# Tuning an antibody Fv against a DUF951 protein

The target is a DUF951 domain-containing protein from Bacillota, possibly just one domain of it. The binding site spans two cysteine-bearing loops, neighboring strands and a helix.

Target sequence: MLVRYEVGDIVKMKKSHPCGSDRWEITRTGIDFGLKCIGCGRYVLVPRPKFEKAVKEIVEHKAT

Starting antibody Fv: VH: QVQLVQSGAEVKKPGASVKVSCKASGYTFTDYLMNWVRQAPRQGLEWMGMIIPIFGTARYAQKFKDRVTMTRDTSTSTVYMELSSLRSEDTAVYYCARIPYGDESEDEEDYWGQGTLVTVSS VL: DIVMTQTPLSLSVTPGQPASISCRSSESLPALFGNDRLYWYLHKPGQPPQLLIYLASNRASGVPDRFSGSGSGTDFTLKISRVEAEDVGVYYCMQIAKAPSTFGGGTKVEIK

Modelled complex:
Amino acid sequence: MLVRYEVGDIVKMKKSHPCGSDRWEITRTGIDFGLKCIGCGRYVLVPRPKFEKAVKEIVEHKAT
Amino acid sequence: QVQLVQSGAEVKKPGASVKVSCKASGYTFTDYLMNWVRQAPRQGLEWMGMIIPIFGTARYAQKFKDRVTMTRDTSTSTVYMELSSLRSEDTAVYYCARIPYGDESEDEEDYWGQGTLVTVSS
Amino acid sequence: DIVMTQTPLSLSVTPGQPASISCRSSESLPALFGNDRLYWYLHKPGQPPQLLIYLASNRASGVPDRFSGSGSGTDFTLKISRVEAEDVGVYYCMQIAKAPSTFGGGTKVEIK
């Protein structure tokens, strides 16, 4: 089943960032994903396949 | 050019406190975590904790959690490490360090301050 | 806390000969992306620590290719293919996978 990710979604990753947080905001979708760590604000740009392997679940969809 | 410049050497008596500063330049201060590492004479490297400058929150090694406070001032791009209830075994060189986390977008270089000698003697 | 155990505690090496240092962690050190969050540092007297290897196997900028890192899970190795006089110092492994970050006990490398 294809999971749809949208800008503004909060995801939980399988592993924590060194800051201790495992929660990330999606800031960009497409071939590459832009991600902002909720715990420290670090921004990364990650190829979609690597992002999809790292995600455990979507924990919050963007606010309406 | 990234630089981390630490405050000068300090001599303290047992029971006192010391506050070491680390001024960062050459990069966006709030984008990176800052670590504190020390080395006592004839001892290994010891991680003391880190601070998250954007939020001002810190995580401490268990050994130091009751005696250490790490803070920052975003207006001067400076982090501080304060160690209280000093003992002779706290005599060490104290370093601030920006250690790369190896994220996909992270710069692969580390940067260290020059070190601050703190001597605790009666 | 993750305990990092280095062996040997010291090495005395003839110039030009290889050296190998082992680091074992009490838990796995996975990164969110890529290799395990295991770093190698060299600490020379009078200088700040110098990063040699990050994420178990990647050489940091400016580090000679005689240094290589390998391993995964809980077992990691730093190799120096030909030890030179400038390589003298204490080598540390460090994990940053889980706070608090921790160092190994160090391995002193000397030239004999």

Antibody residues are marked HC (heavy chain) or LC (light chain) and numbered sequentially along each chain; unmarked residues are the target's. All structures and outcomes here are computed predictions, untested by experiment. Each variant is built from the best design so far, called the parent.

## HC I54->W / LC P30->W

Tryptophans replace HC I54 in CDR-H2, which rests against target C40, and LC P30 in CDR-L1, which meets K15. Compared with the parent, the variant is predicted to be equivalent, and it is not kept.

HC W54 only grazes C40. LC W30 makes a backbone hydrogen bond to K15, but LC L32 loses its contact with that lysine. The extra bulk seems merely to trade contacts.

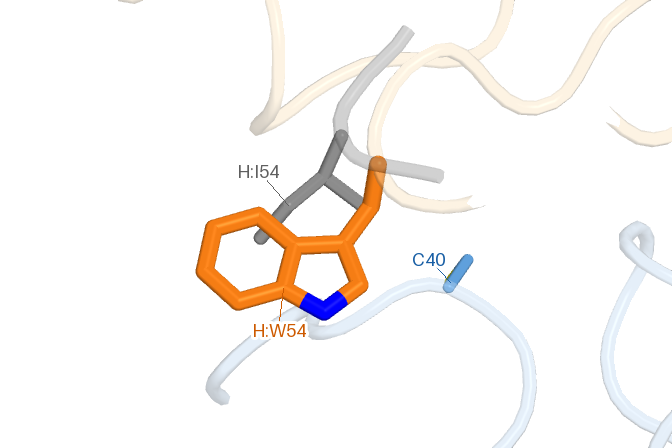
HC I54->W beside target C40, with the old side chain gray, the new one orange and target residues blue. These views use one predicted model apiece and draw its polar contacts as dashes; the text goes by what most predictions agree on, which may be fewer bonds.

## HC D103->H / LC F33->Q / LC R37->Q

HC D103 in CDR-H3 hydrogen-bonds to H17 and touches V44. In CDR-L1, LC F33 lies against V46, K50 and A54, and LC R37 against P18. Under these changes, the interface is expected to become far weaker.

The variant cannot be placed reliably on the target. Removing an aromatic ring from a largely nonpolar patch is a plausible cause, though the other changes may contribute.

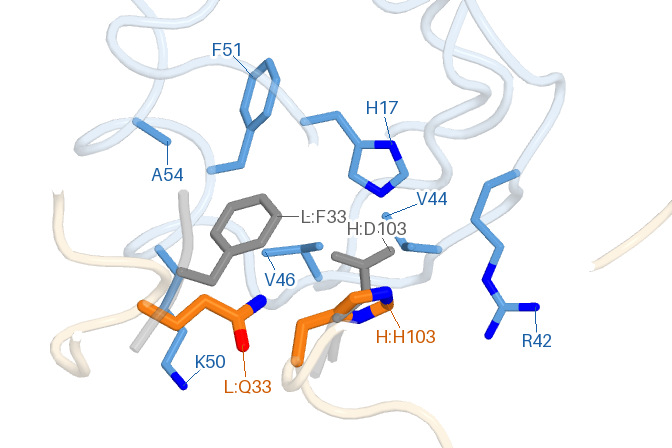
LC F33->Q and HC D103->H, overlaid on the parent's pose, near target H17, V44, V46, K50 and A54.

## HC E104->D

HC E104 in CDR-H3 forms a salt bridge with K50. Introduced into this binder, the shorter aspartate is predicted to be neutral for binding, so the parent stays.

HC D104 instead contacts V44 and hydrogen-bonds to the backbone of L45, which apparently offsets the lost salt bridge.

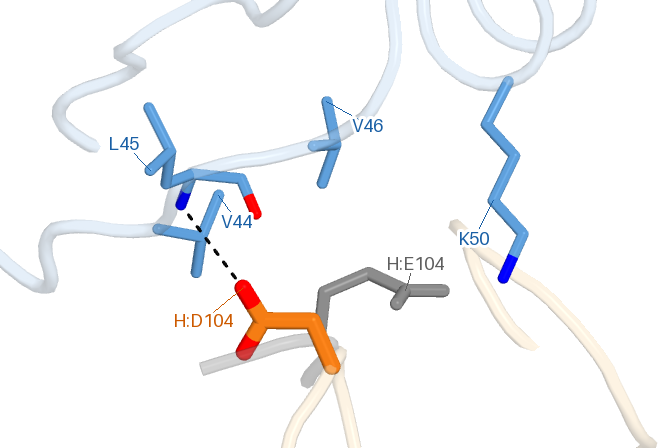
HC E104->D with target V44, L45, V46 and K50.

## LC G34->D

LC G34 in CDR-L1 has no stable contact with the target. Against the parent, the aspartate variant is predicted to be far better, and it becomes the new parent.

LC D34 forms a salt bridge with K53 on the helix, and another appears between HC D107 and R42. The likely lesson is that an unused position near a target lysine can add charge pairing without giving up an existing side chain.

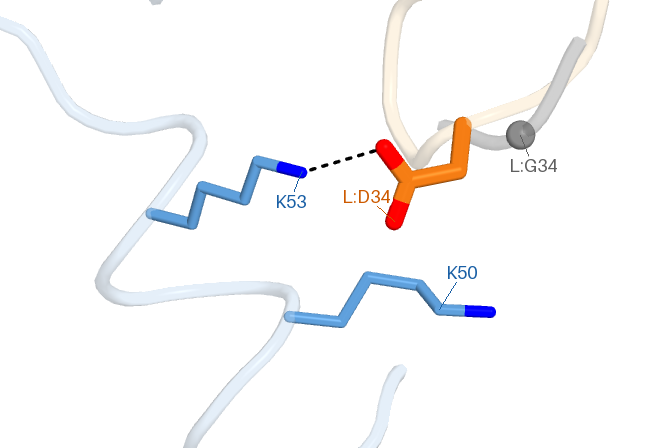
LC G34->D near target K50 and K53.

## HC S105->D

This change adds an acid at HC S105, a CDR-H3 residue with no lasting target contact. The modelled interface becomes neither stronger nor weaker, and the serine stays.

HC D105 just brushes L45, while the bridge from HC D107 to R42 disappears. Unlike LC D34, this acid finds no positive partner, which may be why it adds nothing.

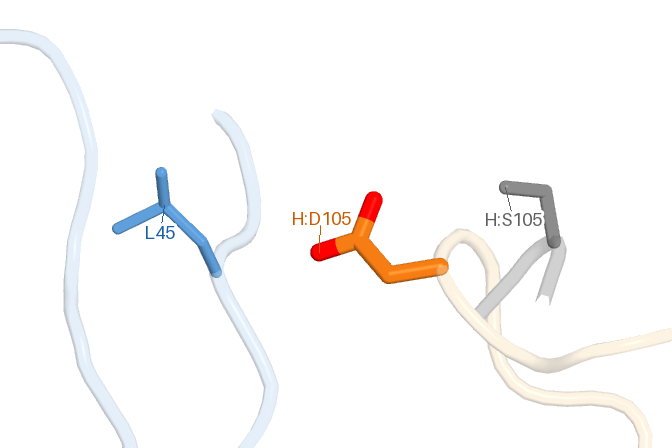
HC S105->D near target L45, with the parent overlaid on the new pose.

## LC I96->M

LC I96 in CDR-L3 lightly touches P18. Methionine here is a predicted setback for binding.

LC M96 sits more fully against P18, as does HC Y101, and HC I52 reaches C19. These gains do not explain the result, a reminder that more contact need not mean a better design.

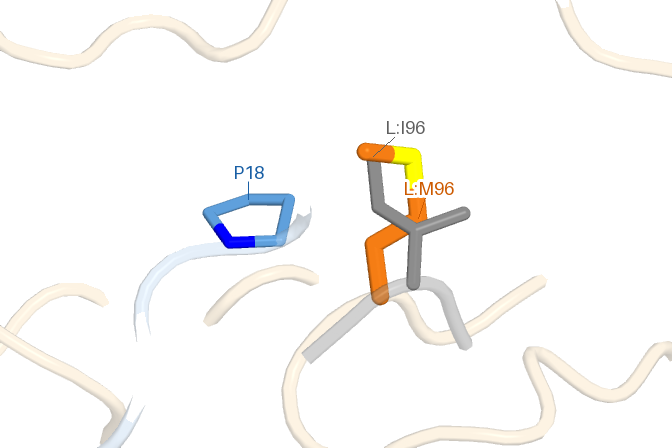
LC I96->M beside target P18.

## HC E104->D / HC E106->D / LC A31->G

In the current parent, neither CDR-H3 glutamate engages the target steadily, and LC A31 in CDR-L1 only skims K15. Relative to that parent, the variant is computed to be worse.

HC D104 again reaches V44 and the L45 backbone, HC D106 grazes R42, and LC G31 still skims K15. Despite gains elsewhere, HC D103 lets go of H17 and V44, and HC R59 of G20. Those losses, or a loop loosened by glycine, could be responsible.

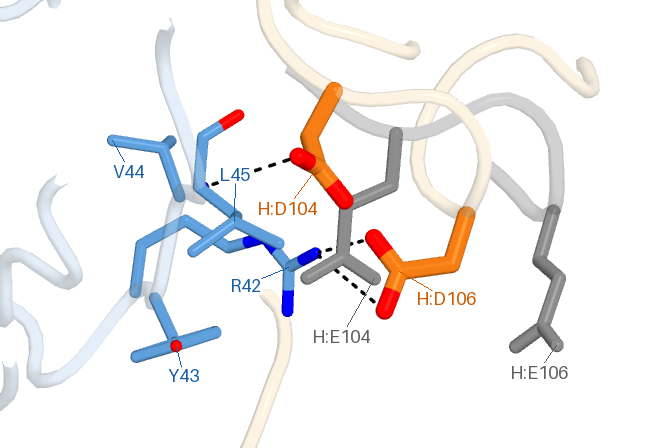
HC E104->D and HC E106->D along target R42, Y43, V44 and L45.

## LC A31->G / LC A99->I

LC A31 sits at the edge of K15, while LC A99 in CDR-L3 has no consistent partner. With both changed, the interface is expected to weaken.

LC I99 makes only glancing contact with P18, C19 and G20, and LC G31 stays near K15. Meanwhile HC R59 loses G20, LC L32 loses H17 and LC F33 loses M13. Either change might be unsettling the established packing.

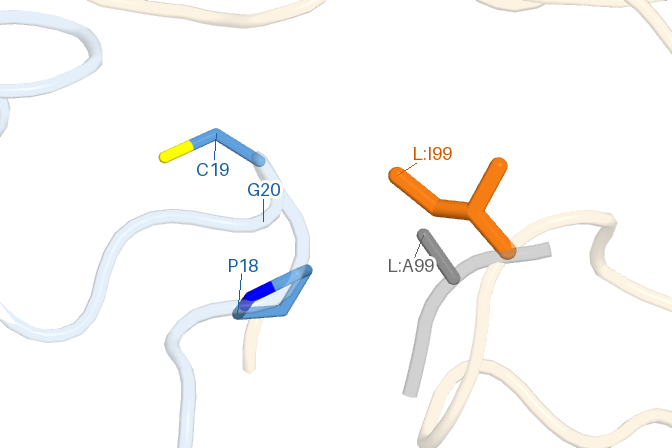
LC A99->I beside target P18, C19 and G20.

## HC R59->H / LC L32->E

HC R59 in CDR-H2 hydrogen-bonds to the C19 backbone and touches G20. LC L32 in CDR-L1 nestles among M13, K15, H17 and W24. Together, the changes are predicted to be a large setback for binding.

No dependable bound structure emerges. Histidine may be too short for the backbone bond, and glutamate would put a charge against nonpolar M13 and W24, but the two effects cannot be separated.

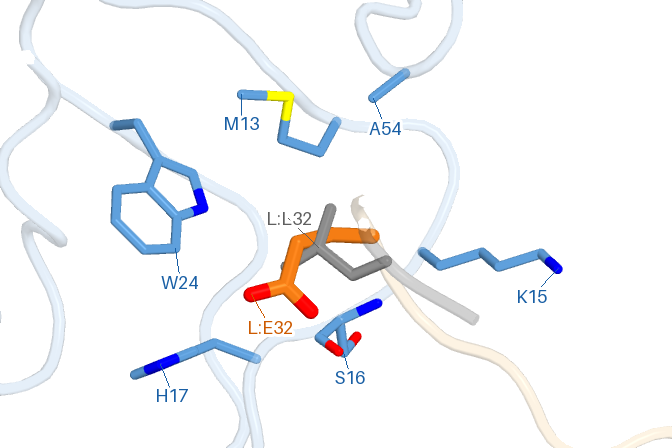
LC L32->E among target M13, K15, H17 and W24.

## HC E108->D

HC E108 in CDR-H3 makes no regular contact with the target. Set against the parent, the aspartate variant is predicted to be equivalent and is not adopted.

HC D108 is likewise unengaged, so shortening this acid probably leaves the interface much as it was.

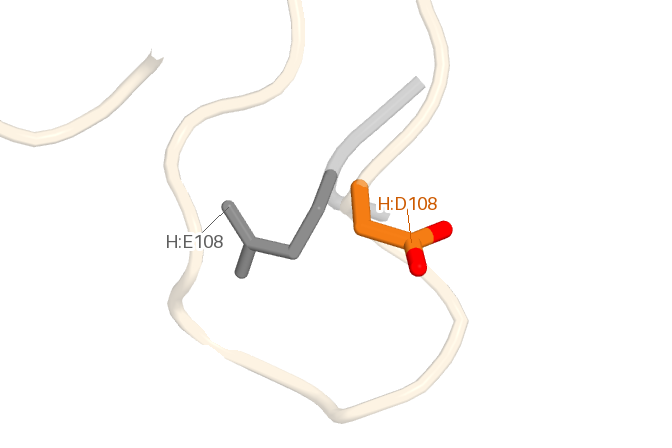
HC E108->D, with no target residue close enough to draw.

## HC E104->F / LC A31->G

Phenylalanine replaces the unengaged HC E104, and glycine replaces LC A31 at the fringe of K15. Under this pair, the modelled interface becomes far weaker.

HC F104 settles against V44 and V46, and LC G31 still brushes K15. However, HC D103 loses H17 and V44, and HC R59 loses G20. The ring may displace its neighbor, although the glycine could share the blame.

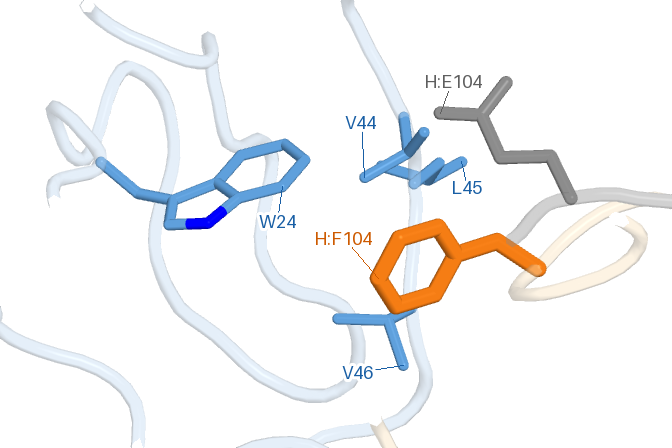
HC E104->F near target W24, V44, L45 and V46, with the parent overlaid on the new pose.

## HC E108->D / LC R37->Y

HC E108 has no settled target partner, and LC R37 leans on P18. In this binder, the pair is a predicted improvement for binding, and both changes are carried forward.

LC Y37 keeps the P18 contact, HC Y101 joins it there, and HC D107 lies closer against R42. Because HC E108->D alone is neutral in the same parent, the tyrosine probably deserves the credit. Aromatic rings stack well on proline, and removing an arginine may also suit this positively charged site.

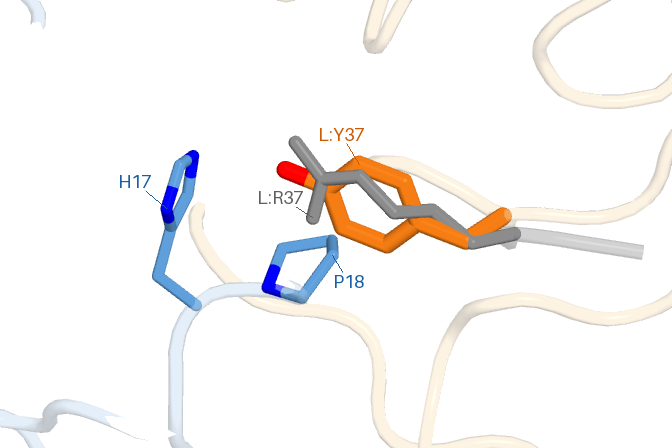
LC R37->Y beside target H17 and P18.

## HC E104->D / LC A31->G / LC N58->T

HC E104 now grazes R42 and Y43, LC A31 skims K15, and LC N58 in CDR-L2 has no stable contact. Compared with the updated parent, the variant is predicted to be far worse.

HC D104 gains a salt bridge with R42 and contact with V44, while LC G31 and LC T58 add nothing. LC F33 comes away from M13, W24 and L35, a loss of nonpolar packing that may outweigh the new charge pair.

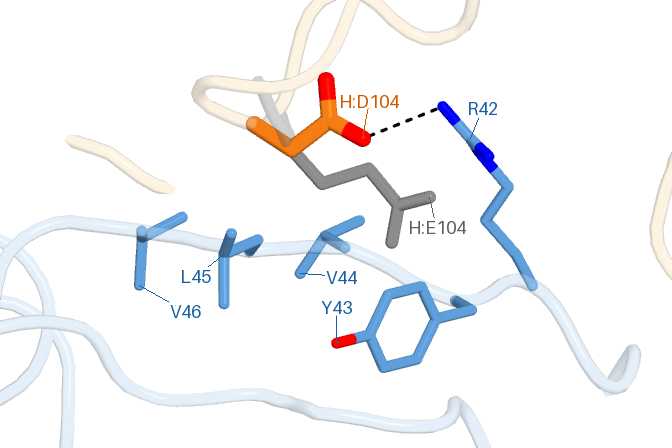
HC E104->D along target R42 to V46, with the parent overlaid on the new pose.

## HC L33->V / HC D103->Y / HC E104->D

HC L33 in CDR-H1 touches C19 and C40. HC D103 hydrogen-bonds to H17, pairs with R42 and meets V44, while HC E104 brushes R42 and Y43. With these changes, the interface is expected to become stronger, and the variant becomes the parent.

HC Y103 keeps the hydrogen bond and lays its ring against H17, R42 and V44. LC F33 also reaches V44. HC V33 retains only a light touch on C40, HC D104 disengages, and HC D107 loses some packing with R42. Tyrosine's blend of polar tip and broad surface is an appealing explanation, but no variant isolates it.

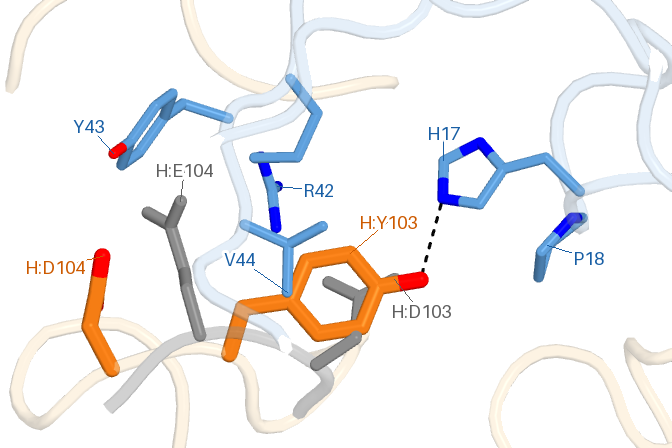
HC D103->Y and HC E104->D near target H17, P18, R42, Y43 and V44.

## HC D31->Q / HC Y103->S / LC A97->L

HC D31 in CDR-H1 makes a backbone hydrogen bond to R42, HC Y103 spans H17, R42 and V44, and LC A97 in CDR-L3 grazes S16 and P18. Introduced together, the changes are a large predicted setback for binding.

HC S103 retains only V44, HC Q31 loosely skirts C40 through Y43, and LC L97 finds no partner. HC F55, HC R59 and HC Y101 also lose contacts. Removing the tyrosine plausibly leaves a gap, though the other changes may matter too.

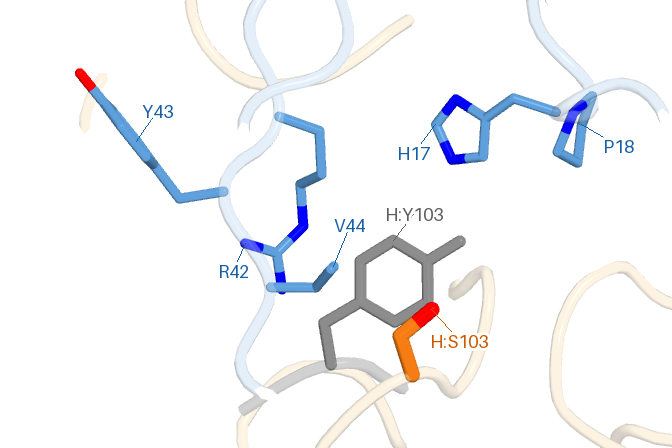
HC Y103->S near target H17, P18, R42, Y43 and V44.

## The resulting design

The best design carries HC L33->V / HC D103->Y / HC E104->D / HC E108->D / LC G34->D / LC R37->Y. It is predicted to be far better than the start, with a confidently modelled interface.

Final sequence: VH: QVQLVQSGAEVKKPGASVKVSCKASGYTFTDYVMNWVRQAPRQGLEWMGMIIPIFGTARYAQKFKDRVTMTRDTSTSTVYMELSSLRSEDTAVYYCARIPYGYDSEDDEDYWGQGTLVTVSS VL: DIVMTQTPLSLSVTPGQPASISCRSSESLPALFDNDYLYWYLHKPGQPPQLLIYLASNRASGVPDRFSGSGSGTDFTLKISRVEAEDVGVYYCMQIAKAPSTFGGGTKVEIK

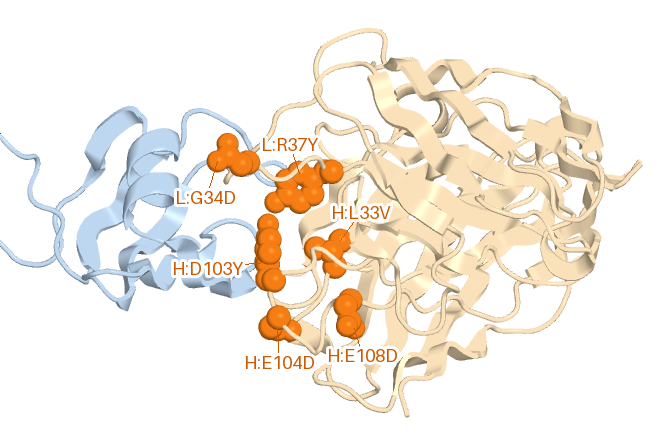
The whole final complex, with the target pale blue, the binder pale orange and side chains that differ from the start as orange spheres.

## What this target wants

The predictions favor nonpolar side chains at LC 32 and LC 33, where leucine and phenylalanine together cover M13, W24, L35, V44 and V46. They also favor an acid at LC 34 to pair with K53 and a tyrosine at LC 37 against P18.

On the heavy chain, the favored design has a hydrogen-bonding aromatic at HC 103 against H17, an acid at HC 107 facing R42, and an arginine at HC 59 reaching the C19 backbone. Nonpolar HC M50, HC I52, HC I54 and HC F55 cover the cysteine loops.

The predictions argue against polar replacements at LC 32 or LC 33, serine or histidine at HC 103, and glycine at LC 31, although each appears only alongside other changes. Methionine at LC 96 is disfavored on its own, and single acidic substitutions at HC 104, HC 105 and HC 108 offer little. New contacts tend not to help when they cost the established ones around H17 and the nonpolar patch.